Nanobody substitutions against a T9SS type A sorting domain

The site on this T9SS type A sorting domain-containing protein, from a Chitinophagaceae bacterium, poses a problem of mixed chemistry. Its strands and loops set leucine, isoleucine and tyrosine beside amides and a lysine, so a binder must cover nonpolar surface without stranding polar groups away from water. All structures and changes in binding here are computed, not measured.

Target sequence: MFGDAVLWQVYPNPSPGKFNLIYQLNSGEKLIASLYDAKGSLVKEYRISANGFLQKLNIDVSANNYASGMYLLKVNAAGNQQSFKMYKQ

Starting nanobody, numbered sequentially rather than by an antibody scheme: QVQLVESGGGLVQAGGSLRLACIASGRTSGIYLMAWFRQAPGKEREFVAAILLSSGVTYYGESVKGRFTISRDNAKNTVYLQMNRLKPEDTAVYFCAADDENTETESGGDIPYFWGQGTQVTVSS

Predicted complex (target, then binder):
């Protein structure tokens, strides 16, 4: 059971290709978000240092070279992991 | 352009309760998050609470956790802040804030809020 997993949210979902990860972590904590396409290929990776406030990360796969369909966002921070299924329309 | 109008502020004795409301109008279709901040004289603006409008997930600042509750009424484009067990330290101007799903941050960062004009809350001893 991950103690802070409920605080991480992705909006909007589904979306035409622009998504937002909402997160809040202690100042100085690292967050790594890895985005995979339906084939399991890594599409993008984000490495963020948190500042202690509620923050957001834009995740943009709206360009035409990113296929419509399912993407998996794996988020790792503070010893916790959560995955989000994101649907590009 | 979204407009946020706060109401419900006033003078209350310590230990009392107040309920603030914030009504969003204008271009609200992309608003996914609404929040309350406060600013006391001589202090930085402080995060109080936030709510994701679709899911109802809430976030709270540590100083108000357990005493304040944020809630929403999506049919009215309104969020509320129920403030219980008020202390003189809660005296501040309370600002409603909102974010649109299309606003951008640079490689993750502070949410670029739209702001209301604020409502005064004064808690007397």
């Amino acid at each position: 059971m991950f103690g802070d997993a409920v605080l991480w949210q992705v909006y909007p979902n589904p979306s035409p290709g622009k998504f937002n990860l909402i997160y809040q972590l202690n100042s100085g904590e690292k967050l790594i978000a890895s985005l995979y396409d339906a084939k399991g290929s890594l599409v993008k990776e984000y490495r963020i240092s948190a500042n202690g406030f509620l923050q957001k990360l834009n995740i943009d796969v709206s360009a035409n070279n990113y296929a419509s369909g399912m993407y998996l966002l794996k988020v790792n921070a503070a010893g916790n992991q959560q995955s989000f299924k994101m649907y590009k329309q | 352009q979204v407009q946020l109008v706060e109401s419900g502020g006033g003078l209350v004795q310590a230990g009392g309760s107040l309920r603030l409301a914030c009504i969003a109008s204008g271009r609200t279709s992309g608003i996914y998050l609404m929040a309350w901040f406060r600013q006391a004289p001589g202090k930085e603006r402080e995060f109080v609470a936030a709510i994701l409008l679709s899911s109802g997930v809430t976030y709270y600042g540590e100083s108000v956790k357990g005493r304040f509750t944020i809630s929403r009424d999506n049919a009215k484009n309104t969020v509320y802040l129920q403030m219980n067990r008020l202390k003189p330290e809660d005296t501040a101007v309370y600002f409603c804030a909102a974010d649109d799903e299309n606003t951008e941050t640079e490689s993750g960062g502070d949410i670029p809020y739209f702001w209301g004009q604020g409502t005064q809350v004064t808690v007397s001893s």

The template is the best design so far, initially this one. Its Y32 and L33 in CDR1 and L52, S54, V57 and Y59 in CDR2 cover target L7, Q9, Y11, I22 and L54. Much of CDR3 gathers around target K56. All substitutions are in the binder.

Upon L52M/T58I/G109R/Y113F, the complex is predicted to form far less readily. In the template, L52 rests on target Q9 and G109 shares a backbone hydrogen bond with target K56, while the other two positions make little or no contact. The variant has no reliable pose, so the cause is unresolved.

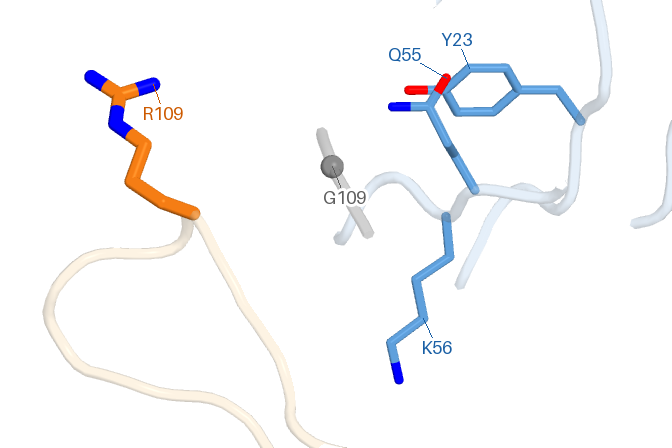
G109R laid onto the earlier pose, with the old residue gray, the new one orange and target Y23, Q55 and K56 blue. Here and below, any dashes link polar atoms that lie close in one sampled model; the text goes by what most predictions agree on, which may be fewer bonds.

When D99V/I111T/Y113W is modeled, the complex is strongly destabilized. Valine cannot keep the D99 salt bridge to target K56, and threonine brings a hydroxyl to where I111 lies against target L54, Q55 and K56. Either could be costly, but no dependable structure emerges to distinguish them.

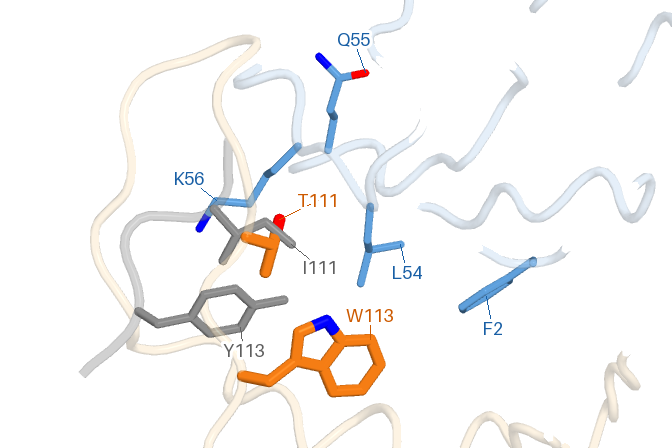
I111T and Y113W with target F2, L54, Q55 and K56.

The next trial is I111L; predicted binding is greatly diminished. Leucine matches isoleucine in size and hydrophobicity, yet the binder no longer settles convincingly on the target. This suggests that the fit against target L54, Q55 and K56 depends on where the side chain branches.

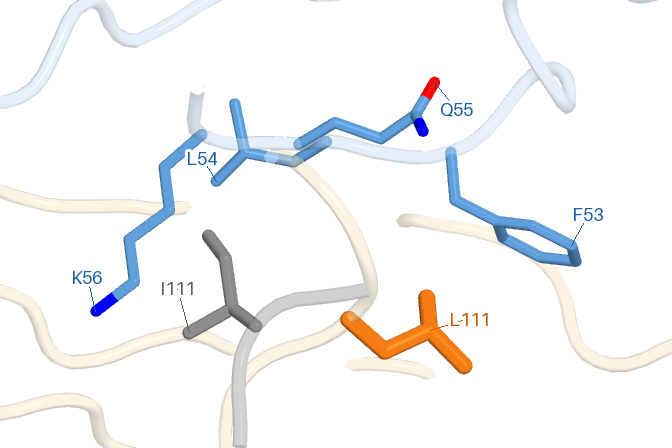
I111L with target F53, L54, Q55 and K56.

Following L52V/S54G/E101R/I111V, computed binding is sharply reduced. Side chains that meet target Q9, Y11 and the L54 to K56 stretch all shrink, and the charge beside target P12 reverses. Lost packing is a plausible cause, though the variant's placement is too uncertain to confirm it.

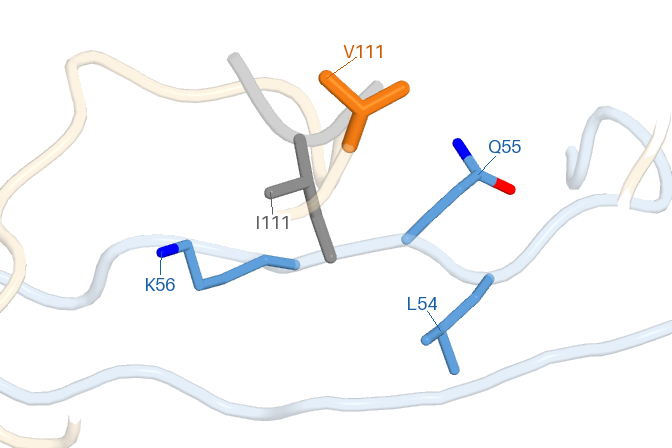
I111V with target L54, Q55 and K56.

With E101K/T105R/G109K, the binder is expected to bind much less tightly. The T105 hydroxyl disappears from a position that hydrogen-bonds to target K56 and N58, and CDR3 gains considerable positive charge near that lysine. Repulsion may contribute, but the new contacts cannot be established.

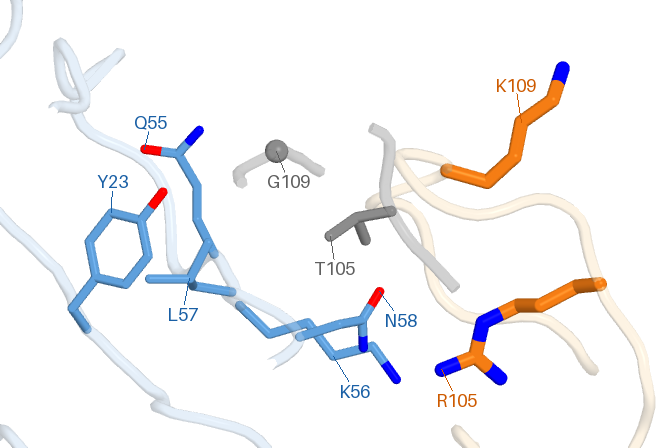
T105R and G109K laid onto the earlier pose, near target Q55, K56, L57 and N58.

Predicted affinity following Y59V turns out lower. Tyrosine spans target L7 and L54, whereas valine reaches only L7, and binder T103 also loses a hydrogen bond to target K56. The ring appears useful for bridging the two leucines.

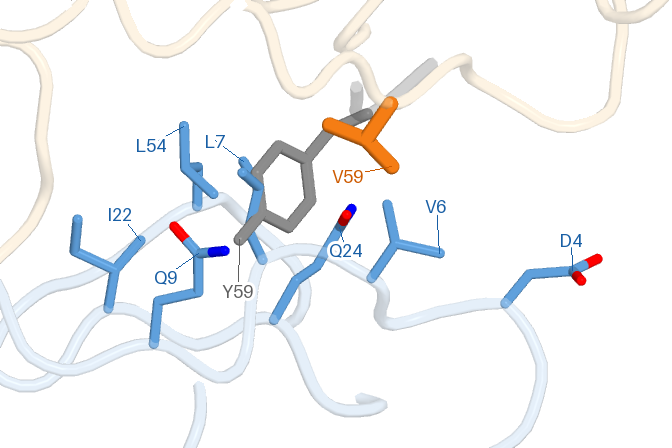
Y59V with target L7, Q9, I22, Q24 and L54.

Upon D99V/D110Y/Y113F, the modeled complex forms far less readily. The template uses D99 to pair with target K56 and D110 to hydrogen-bond with target N51. Both carboxylates go at once and no trustworthy pose remains, so neither can be blamed individually.

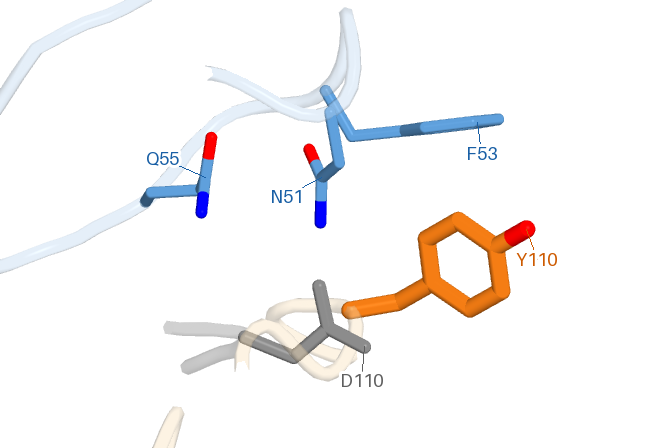
D110Y with target N51, F53 and Q55.

When V57I/Y59A/E101Y/Y113R is modeled, the complex is destabilized. Alanine removes the ring that lies across target L7 and L54, consistent with the Y59V trial. The accompanying substitutions and an uncertain binding geometry keep that reading tentative.

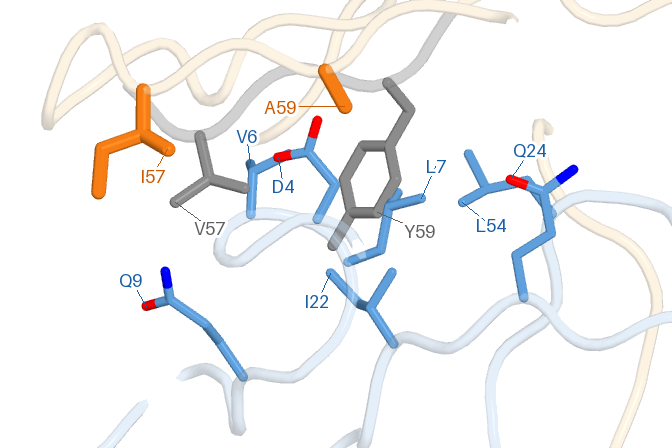
Y59A and V57I with target L7, Q9, I22 and L54.

For S55Y/T58A/E101P, predicted binding is greatly enhanced. Where S55 only grazes target Q9, tyrosine lies against it and hydrogen-bonds to the backbone of target V10. A58 brushes target L7, and P101 gives up the glutamate's contacts with target P12 and N20.

The surroundings shift too. Binder Y32 trades target I22 for P12, binder L33 takes up I22, and framework F47 meets target L54. Binder S54 leaves target Y11, and binder D100 loses its backbone bond to target K56. The tyrosine's reach is an attractive explanation, although proline may also help by restricting CDR3. All three substitutions enter the template.

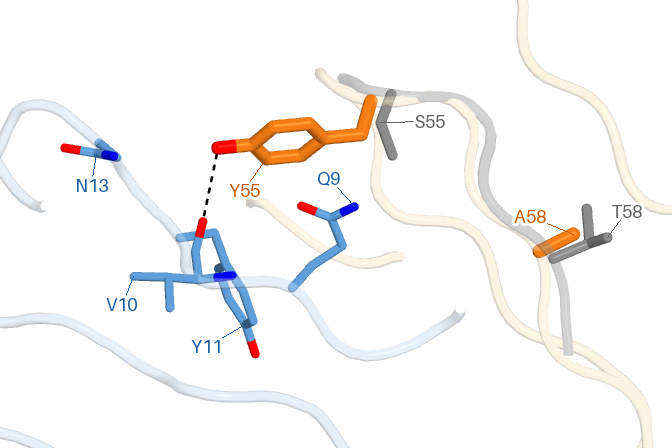
S55Y and T58A with target Q9, V10, Y11 and N13.

Following D99E, computed binding is enhanced. In the current template, aspartate merely skims target Y11. Glutamate hydrogen-bonds to that tyrosine, rests against it and target K56, and forms a salt bridge with the lysine. One extra methylene apparently brings the same charge within reach of both partners. E99 is carried forward.

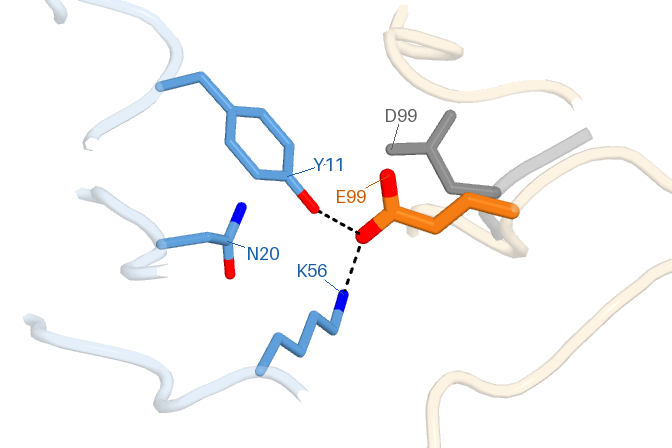
D99E with target Y11, N20 and K56.

With V57I/N102K/P112G, the binder is expected to bind about as tightly. Isoleucine firms up a marginal contact with target Q9, while K102 gains a faint contact with target K56 and position 112 loses one. These small changes bring no clear net benefit, and the template stays.

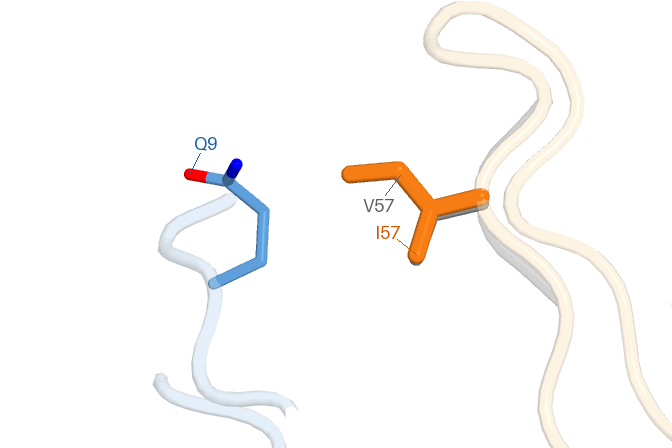
V57I with target Q9.

Predicted affinity following L52A turns out much lower. Leucine sits against target Q9 and Y11, and alanine holds neither. Binder Y55 loses its bond to target V10 and its contact with Y11, and binder L33 leaves target I22. Closer contact between binder V57 and target Q9 does not compensate. L52 seems to support its neighbors as well as fill space.

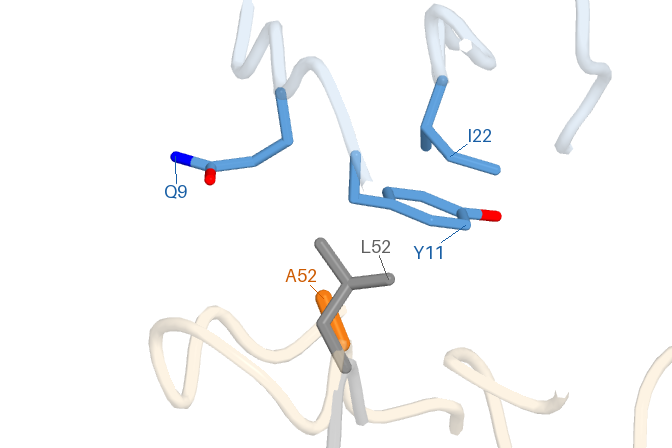
L52A with target Q9, Y11 and I22.

Upon E99T/S107E/G109R, the complex is predicted to form far less readily. Threonine abandons the glutamate's interactions with target Y11 and K56, and CDR1 loses contact with target P12 and I22. E107 hardly engages, while R109 keeps the backbone bond to target K56 and adds contact with target I48. Losing E99 is the likeliest cause, though it is not isolated here.

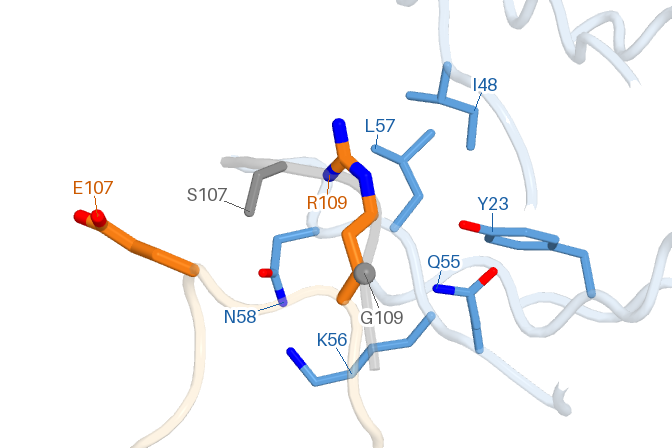
G109R and S107E with target I48, Q55, K56 and N58.

When V57I/T103Y/T105S/P112G is modeled, the complex is stabilized. I57 now covers target L7 as well as Q9, and the backbone of binder Y60 hydrogen-bonds to target Q24. Binder Y55 and I111 lose packing against target Y11 and I22, respectively. The substituted CDR3 positions make little contact before or after. Since V57I and P112G also appear in the neutral trial, the gain may depend on the combination. All four join the template.

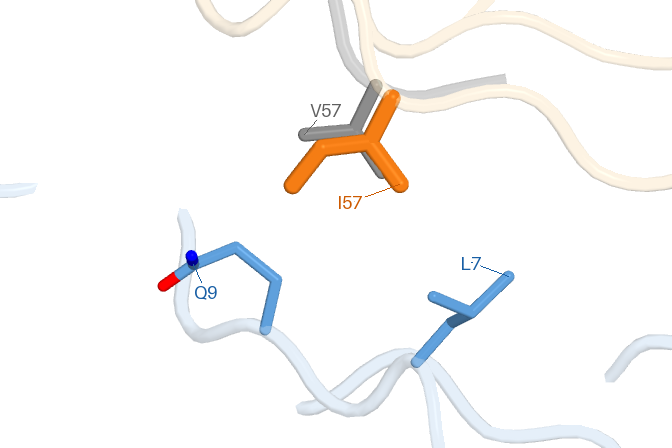
V57I with target L7 and Q9.

Next is Y32N/L52G/D100N/D110G; predicted binding is greatly diminished. N32 keeps target Y11 but loses P12, and G52 retains only a trace of leucine's contact with target Q9, Y11 and I22. Positions 100 and 110 remain peripheral. Binder Y59 gains contacts with target Q9 and Q24, but binder Y55 lets go of target Q9 and V10, and binder L33 of target I22. The resemblance to L52A suggests that the missing leucine explains part of the loss.

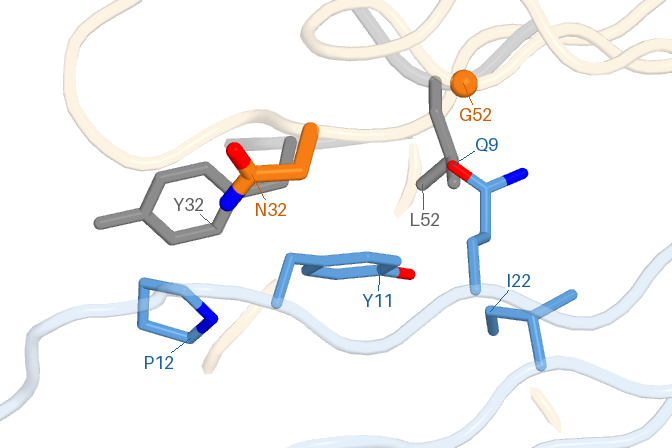
L52G and Y32N with target Q9, Y11, P12 and I22.

Following L52M/Y55M/E99W/I111W, computed binding is sharply reduced. The hydroxyl that bonds to target V10 and the carboxylate serving target Y11 and K56 both disappear, and two bulky indoles replace residues beside that lysine. Crowding is plausible, but no credible pose is available to show it.

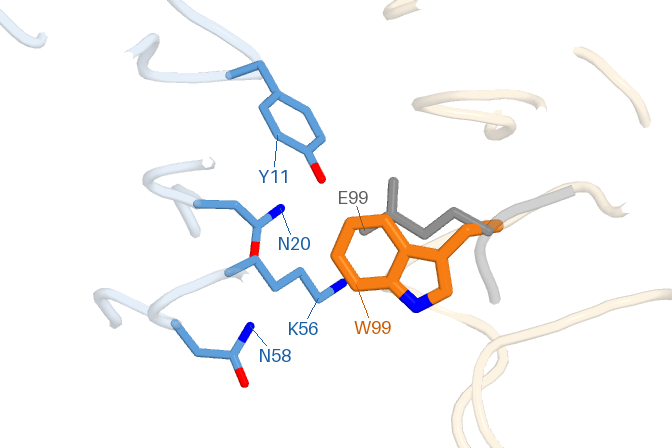
E99W laid onto the earlier pose, near target Y11, N20, K56 and N58.

The best design overall carries S55Y/V57I/T58A/D99E/E101P/T103Y/T105S/P112G and is predicted to bind far better than the starting nanobody.

Final sequence: QVQLVESGGGLVQAGGSLRLACIASGRTSGIYLMAWFRQAPGKEREFVAAILLSYGIAYYGESVKGRFTISRDNAKNTVYLQMNRLKPEDTAVYFCAAEDPNYESESGGDIGYFWGQGTQVTVSS

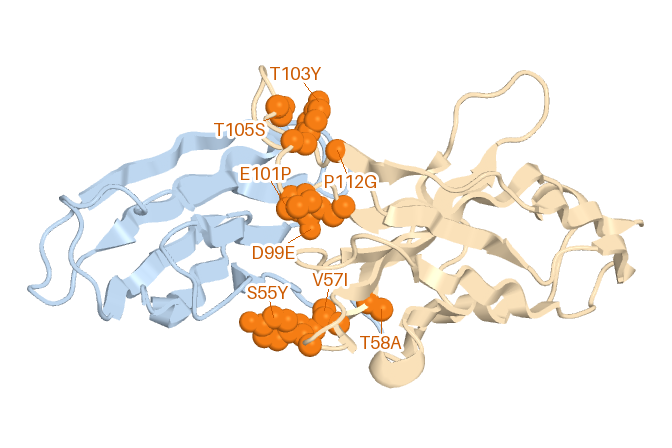
The final complex, with the target pale blue, the binder pale orange and side chains that differ from the start as orange spheres.

The predictions favor a binder whose CDR2 covers target L7, Q9, Y11 and I22 with substantial side chains. Single substitutions support leucine at binder position 52 and tyrosine at 59. Tyrosine at 55, bonded to the target backbone, and isoleucine at 57 fit the same picture, although their gains come only in combinations. Binder Y32, L33 and F47 extend this nonpolar cover.

Around target K56, the predictions favor glutamate at binder position 99, long enough to reach target Y11 as well, and isoleucine at 111, alongside a backbone hydrogen bond from G109. They disfavor shrinking 52 or 59, and even exchanging I111 for its isomer. Every combination that removes the acid at 99 or puts a positive charge at 109 also fares much worse, so both look best avoided, though neither is tested alone.